Scientist: What surface of the target does this minibinder cover?

Colleague: An exposed strand edge and the neighbouring helix of a resolvase from Anthocerotibacteraceae. All structures and binding effects here come from computation rather than measurement.

Scientist: The target's sequence is MPCYLGFDPGTVKCGLAAVRAGQVLVRAVVPMAEALPWVTQAVREFGMAGLVLGNQTGSRSWQVRLQTEFPELPIHLVDERYSSQEARLRYWDFYPARWQGWLPRSLRVVPTPYDDVVAVVLVERFLAQSTLSSV

The starting binder's is RRLTRREALRLIARFARRDPRAARLARRALRARRPEVLPASRRAKWTFVRHADGTLSVHGPRGRLHLDLRAFRFQ

Folding the sequences together gives this model.
Amino acid sequence: MPCYLGFDPGTVKCGLAAVRAGQVLVRAVVPMAEALPWVTQAVREFGMAGLVLGNQTGSRSWQVRLQTEFPELPIHLVDERYSSQEARLRYWDFYPARWQGWLPRSLRVVPTPYDDVVAVVLVERFLAQSTLSSV
Amino acid sequence: RRLTRREALRLIARFARRDPRAARLARRALRARRPEVLPASRRAKWTFVRHADGTLSVHGPRGRLHLDLRAFRFQ
């Protein structure tokens, strides 16, 4: 079963998620300054089949940088439109509500950074896209 | 392949910048057999939450880390 690493780079923090067979093995929110060391360790610990990035502005510079650091690691771009909105809804699958549990998810306020959940959403989009395109 | 306890500790050690207090909490949290929050103090740099579903959350001043311990093999 292949493992994919989702990467959601930001200005201050980034999100990372290692996903195998639809299961999220590891997810993290870490400082951007630590992004490459984290990717290196994730590749070492999990044996990644690929890395998944959103196709946002700046993705090409990250693609080049990651290809330089990991020449054997395939890098996949996925459509990231509305990924933050989807992640806000998915957030509550990973972080059960305490005070907002009575509200529909669309009305809840996400209380913490959720870059890790965005990274999960990116991998899930890649996997769904790959399943459909195998026809 | 499943990951080992040592590999989980290495991920946590990087997250906590190899702070020995975080290492002690991690070892205790990885051995926990039921849900637990370590330590409970709001002044602690790191909070480890062992969840009923077999997952582990680590909260720190610089971010957070979450591991699905069901995917790890402890030797």

How do they meet?

Colleague: The binder's fourth strand pairs with the target's Leu25, Arg27 and Val29 through backbone hydrogen bonds. Its first helix lies against the target's Trp38, Gln41, Glu45 and Phe46.

Scientist: What does Thr55Asn + Arg62Asp do?

Colleague: That variant is far less likely to bind, by the model. The binder's Thr55 has no steady contact, but its loop residue Arg62 rests on the target's Pro31 and forms a salt bridge with Glu34. Aspartate could repel Glu34, though no reliable pose emerges to check this.

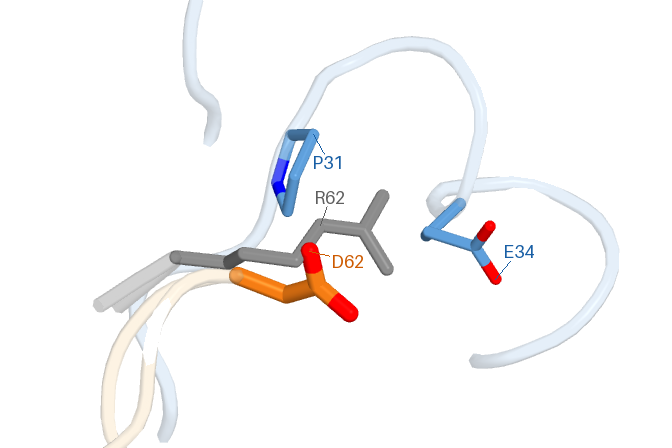
Arg62Asp near the target's Pro31 and Glu34, with the old side chain gray, the new one orange and target residues blue. Each close-up shows one of several predicted models, with close polar atoms joined by dashes; a bond that most other predictions lack is treated as absent in the text.

Scientist: And Leu3Arg + Glu7Ser?

Colleague: The pair is predicted to be neutral, so the start remains the running best. In the binder's first helix, Ser7 replaces a like-charge encounter with the target's Glu45 by a hydrogen bond. Arg3, in the preceding loop, keeps leucine's contact with the target's Phe46 but approaches its positive Arg20. The effects may cancel.

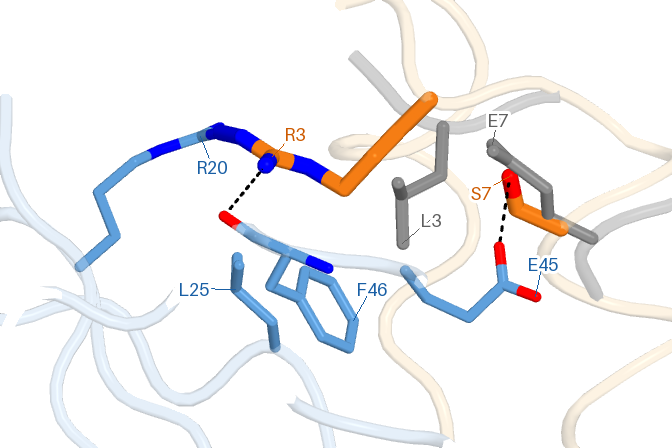
Leu3Arg + Glu7Ser with the target's Arg20, Glu45 and Phe46.

Scientist: How about Leu11Phe + Leu65Tyr?

Colleague: By the score, it is far inferior. Both binder leucines, one on the helix and one on the strand, touch the target's Trp38. Phe11 reaches further, to the target's Val26, Ala42 and Glu45, and Tyr65 adds Ala28 and Val30. Extra contacts don't explain a loss, though two larger rings might crowd each other.

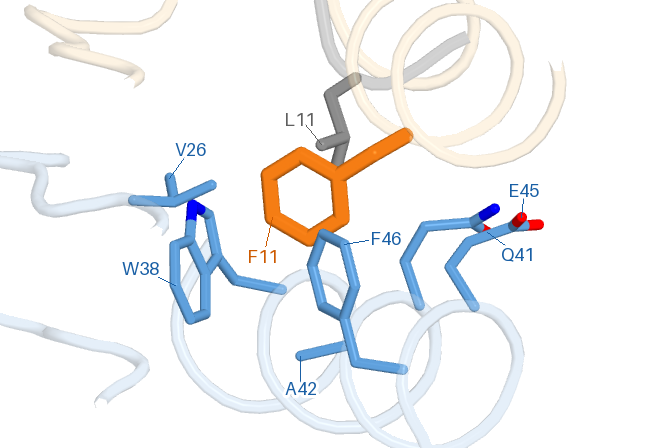
Leu11Phe with the target's Val26, Trp38, Ala42 and Phe46.

Scientist: What about Leu11Ile + Leu65His?

Colleague: It is predicted to be strongly deleterious. Ile11 loses leucine's hold on the target's Trp38, Gln41 and Phe46, while His65 trades Trp38 for Ala28. Branching near the backbone and a polar ring may both suit this hydrophobic patch poorly.

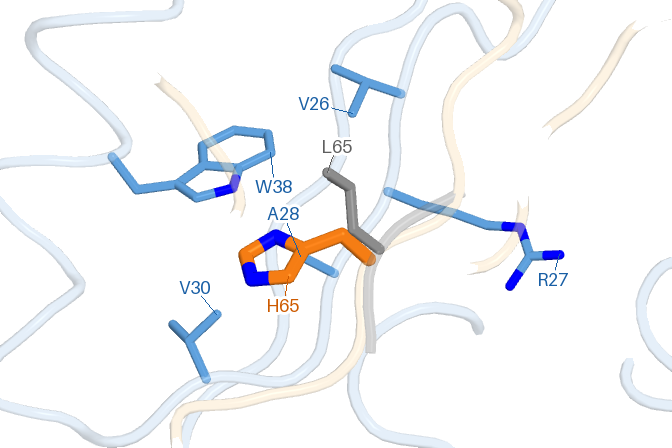
Leu65His with the target's Ala28 and Trp38.

Scientist: And Glu7Ser + Leu11Phe?

Colleague: This variant is more likely to bind, by the model, and becomes the running best. Ser7 again hydrogen-bonds to the target's Glu45, while Phe11 adds Val26 and Ala42 to leucine's contacts. The binder's Leu65 loses Trp38. Relieved repulsion or fuller packing could be responsible; the pair doesn't separate them.

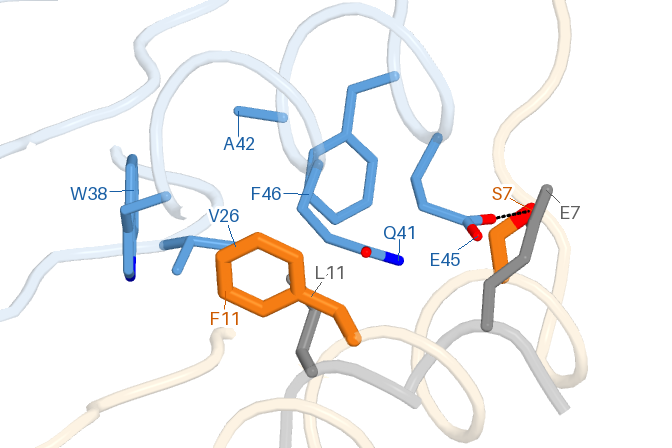
Glu7Ser + Leu11Phe with the target's Val26, Trp38, Glu45 and Phe46.

Scientist: From there, what does Phe11Ser + Gly63Arg do?

Colleague: Binding becomes much less likely, by the model. Ser11 only grazes the target's Gln41 and Phe46, probably leaving the hydrophobic patch underfilled. On the binder's strand, Gly63 hardly meets the target; Arg63 reaches Pro31 and Glu34, but its neighbour Arg62 loses those same contacts.

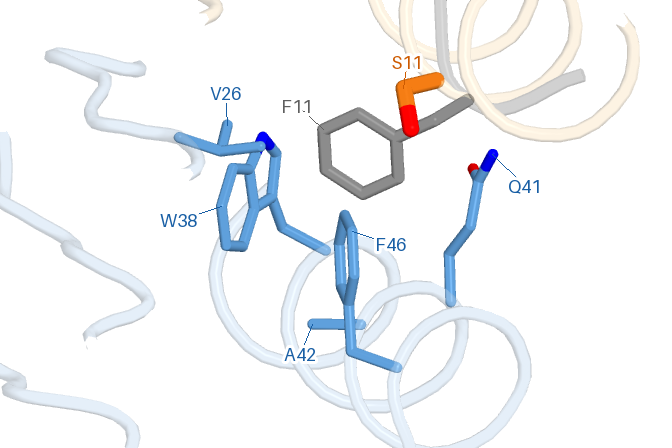
Phe11Ser with the target's Trp38, Gln41 and Phe46.

Scientist: How does Arg14His + Asp68Ser fare?

Colleague: It is level by the score and isn't kept. His14, on the binder's helix, still lies against the target's Gln41 and adds a hydrogen bond. Ser68 gives up aspartate's bond to the target's Gln23 and its packing on Leu25, but keeps the backbone pairing, which may matter more.

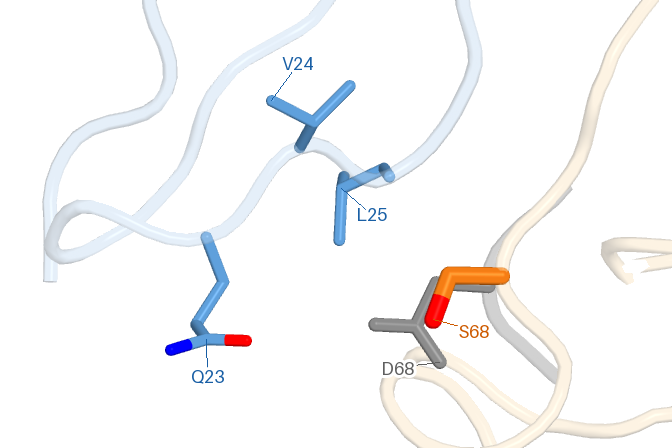
Asp68Ser with the target's Gln23, Val24 and Leu25.

Scientist: And Arg1Tyr + Arg14Met?

Colleague: The predicted effect is neutral, leaving the running best unchanged. At the binder's tip, Arg1 rests on the target's Phe46 and Gly47, whereas Tyr1 only brushes Phe46. Met14 spreads from Gln41 onto Pro37 and Trp38. Position 14 apparently doesn't need a positive charge.

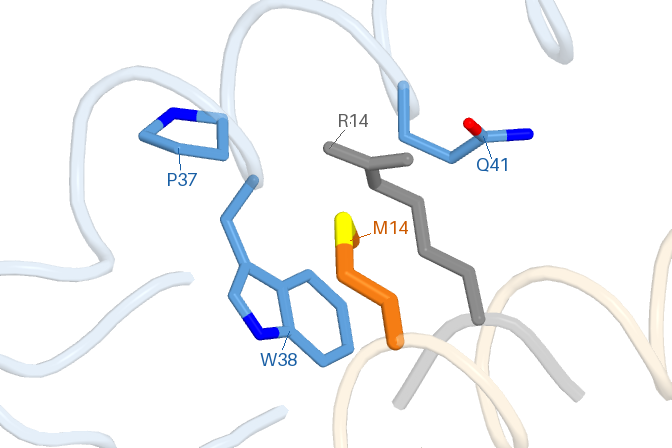
Arg14Met with the target's Pro37, Trp38 and Gln41.

Scientist: What happens with Phe11Tyr + Asp68Ser?

Colleague: That is inferior by the score. Tyr11 hydrogen-bonds to the backbone of the target's Ala42 and touches Glu45, but loses Val26. Ser68 again drops the bond to Gln23. Since Ser68 appears in a neutral pair, suspicion falls on tyrosine, whose hydroxyl may be costly to bury.

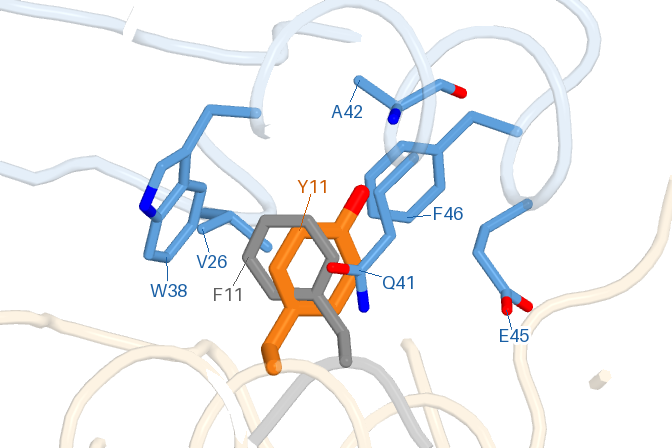
Phe11Tyr with the target's Val26, Ala42 and Glu45.

Scientist: And Arg43Asn + Arg64His?

Colleague: The pair is predicted to be beneficial and is carried forward. The binder's loop position 43 has no steady contact either way. On the strand, Arg64 reaches the target's Tyr95 and Pro113 and forms a salt bridge with Asp116. His64 instead packs against and hydrogen-bonds to Asp116, keeping the pairing with Val29. The compact ring may fit better, though an indirect effect of Asn43 remains possible.

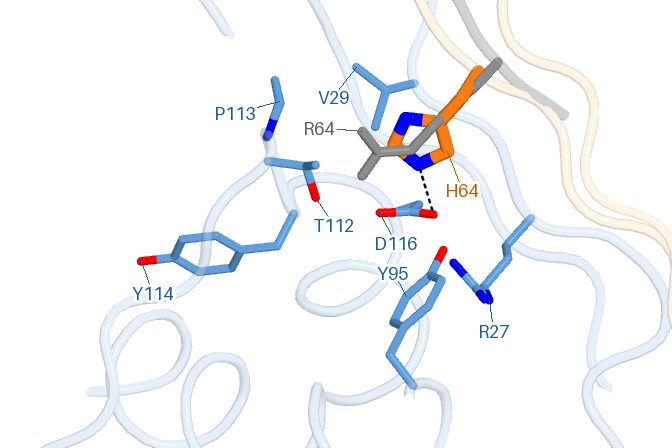
Arg64His with the target's Val29, Tyr95, Pro113 and Asp116.

Scientist: On that background, Leu3Ala + Gly63Trp?

Colleague: The model makes it far less likely to bind. Ala3 still touches the target's Phe46, and Trp63 gains Val30. However, the binder's Arg62 loses Pro31, and His64 loses its bond to Asp116. A bulky replacement for glycine may distort this end of the strand, although the smaller Ala3 could contribute.

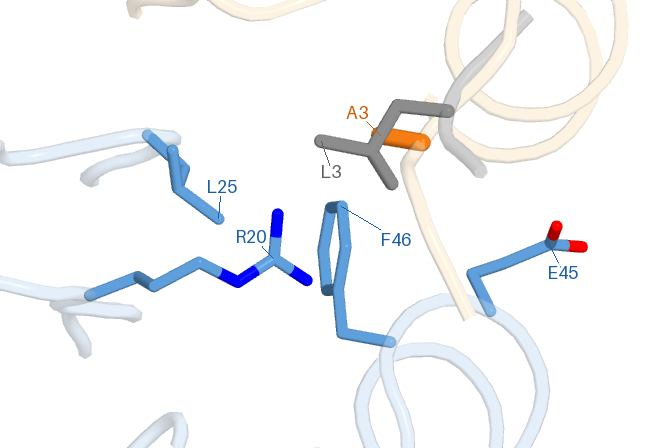
Leu3Ala with the target's Glu45 and Phe46.

Scientist: What about Ala71Gly + Phe72Leu?

Colleague: It is predicted to be neutral and isn't adopted. In the loop after the binder's strand, Ala71 only skims the target, while Phe72 rests on its Val26 and Phe46. Neither replacement makes steady contact, so this packing seems dispensable.

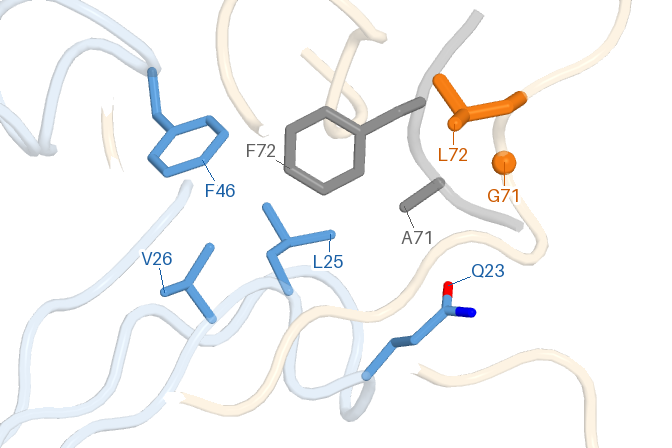
Ala71Gly + Phe72Leu with the target's Leu25, Val26 and Phe46.

Scientist: And Phe11Lys + Phe15Trp?

Colleague: Strongly deleterious, the prediction says. The binder's Phe11 covers the patch around the target's Trp38 and Phe46, and Phe15, a helical turn along, touches Val30. Lysine could bury a charge and tryptophan could be too large, but the variant has no trustworthy pose to inspect.

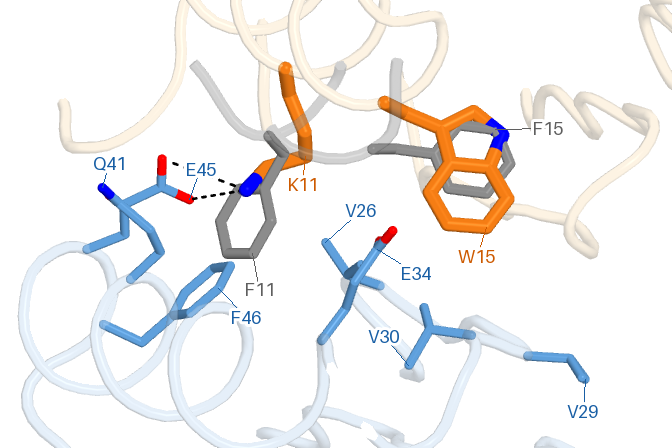
Phe11Lys + Phe15Trp with the target's Val26, Val30 and Phe46.

Scientist: How does His64Leu + His66Asp compare?

Colleague: It is far inferior by the score. Both strand positions keep their backbone pairing, but Leu64 touches the target's Tyr95 and cannot replace histidine's hydrogen bond to Asp116. Asp66 turns a hydrogen bond with the target's Arg27 into a salt bridge, while the binder's Asp68 loses its bond to Gln23. The new charge pair apparently doesn't compensate.

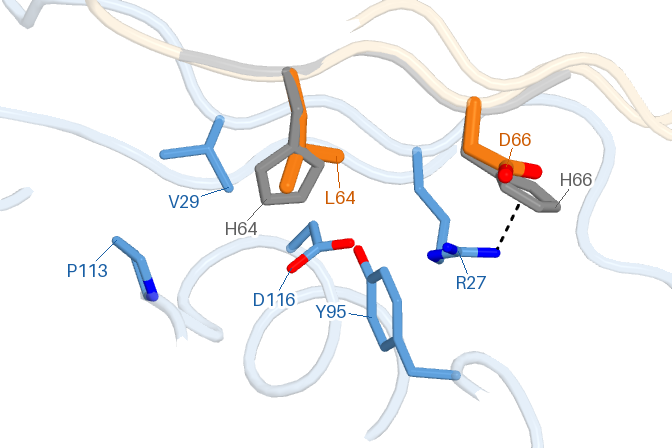
His64Leu + His66Asp with the target's Arg27, Tyr95 and Asp116.

Scientist: And Leu65Ile + Leu67Arg?

Colleague: This variant is much less likely to bind, by the model. In the running best, the binder's Leu65 only grazes the target's strand, while Leu67 packs against its Val26. Arginine would bring charge to that nonpolar contact. That is a plausible cause, but the model finds no dependable arrangement.

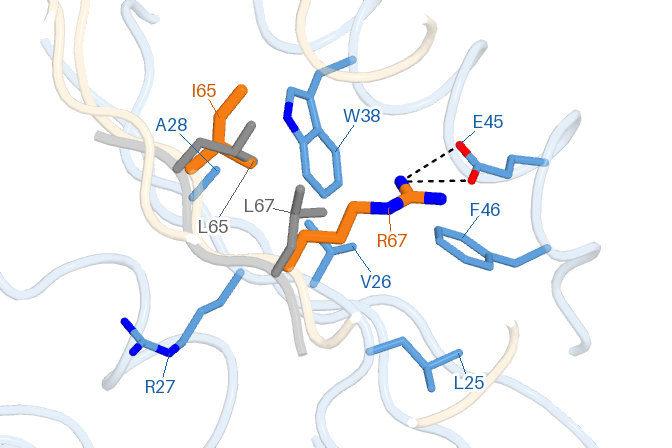
Leu65Ile + Leu67Arg with the target's Val26, Ala28 and Trp38.

Scientist: What does Phe11Leu do alone?

Colleague: It is superior by the score and becomes the running best. Leu11 keeps the target's Trp38, Glu45 and Phe46 while releasing Val26, Gln41 and Ala42. The binder's Arg14 and Leu65 now reach Trp38, and its Arg17 meets Glu34. The smaller side chain may let its neighbours settle closer. This also suggests that Ser7 drives the earlier gain with Phe11, though the background differs.

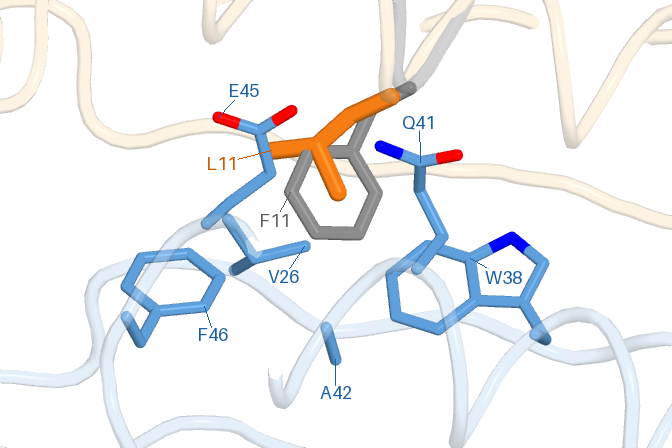
Phe11Leu with the target's Trp38, Glu45 and Phe46.

Scientist: Which design is best overall?

Colleague: That one, carrying Glu7Ser + Arg43Asn + Arg64His relative to the start. It is far more likely to bind, by the model, and its predicted interface is confident. Its sequence is RRLTRRSALRLIARFARRDPRAARLARRALRARRPEVLPASRNAKWTFVRHADGTLSVHGPRGHLHLDLRAFRFQ

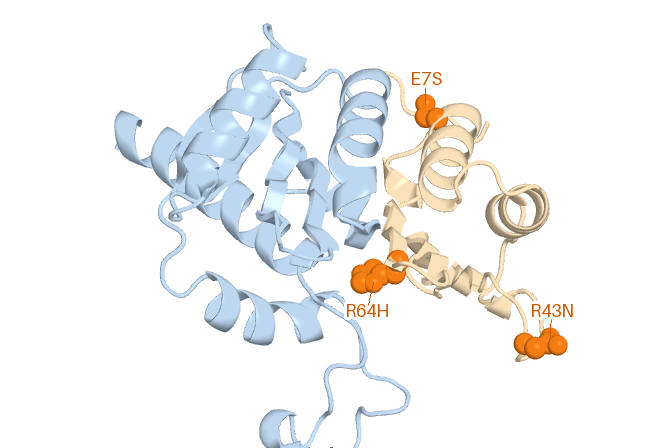
The final complex, with the target pale blue, the binder pale orange and side chains differing from the start as orange spheres.

Scientist: So what does this target want from a binder?

Colleague: The predictions favor a strand that pairs with the target's Leu25, Arg27 and Val29, with binder histidines at 64 and 66 hydrogen-bonding to Asp116 and Arg27. They favor leucines at binder positions 11 and 65 against the target's Trp38, Leu67 against Val26, and Phe15 against Val30. Near the target's Glu45, they favor a small, neutral Ser7 and a positive Arg10. Binder positions 1, 14, 68, 71 and 72 look more tolerant.

Variants with polar or charged residues at binder position 11, bulk at 63, an acid at 62 or arginine at 67 all fare worse in the predictions. Those mutations come in pairs, so each warning is provisional. Only leucine's advantage over phenylalanine at 11 is isolated, and it suggests that fit matters more than how much surface one side chain touches.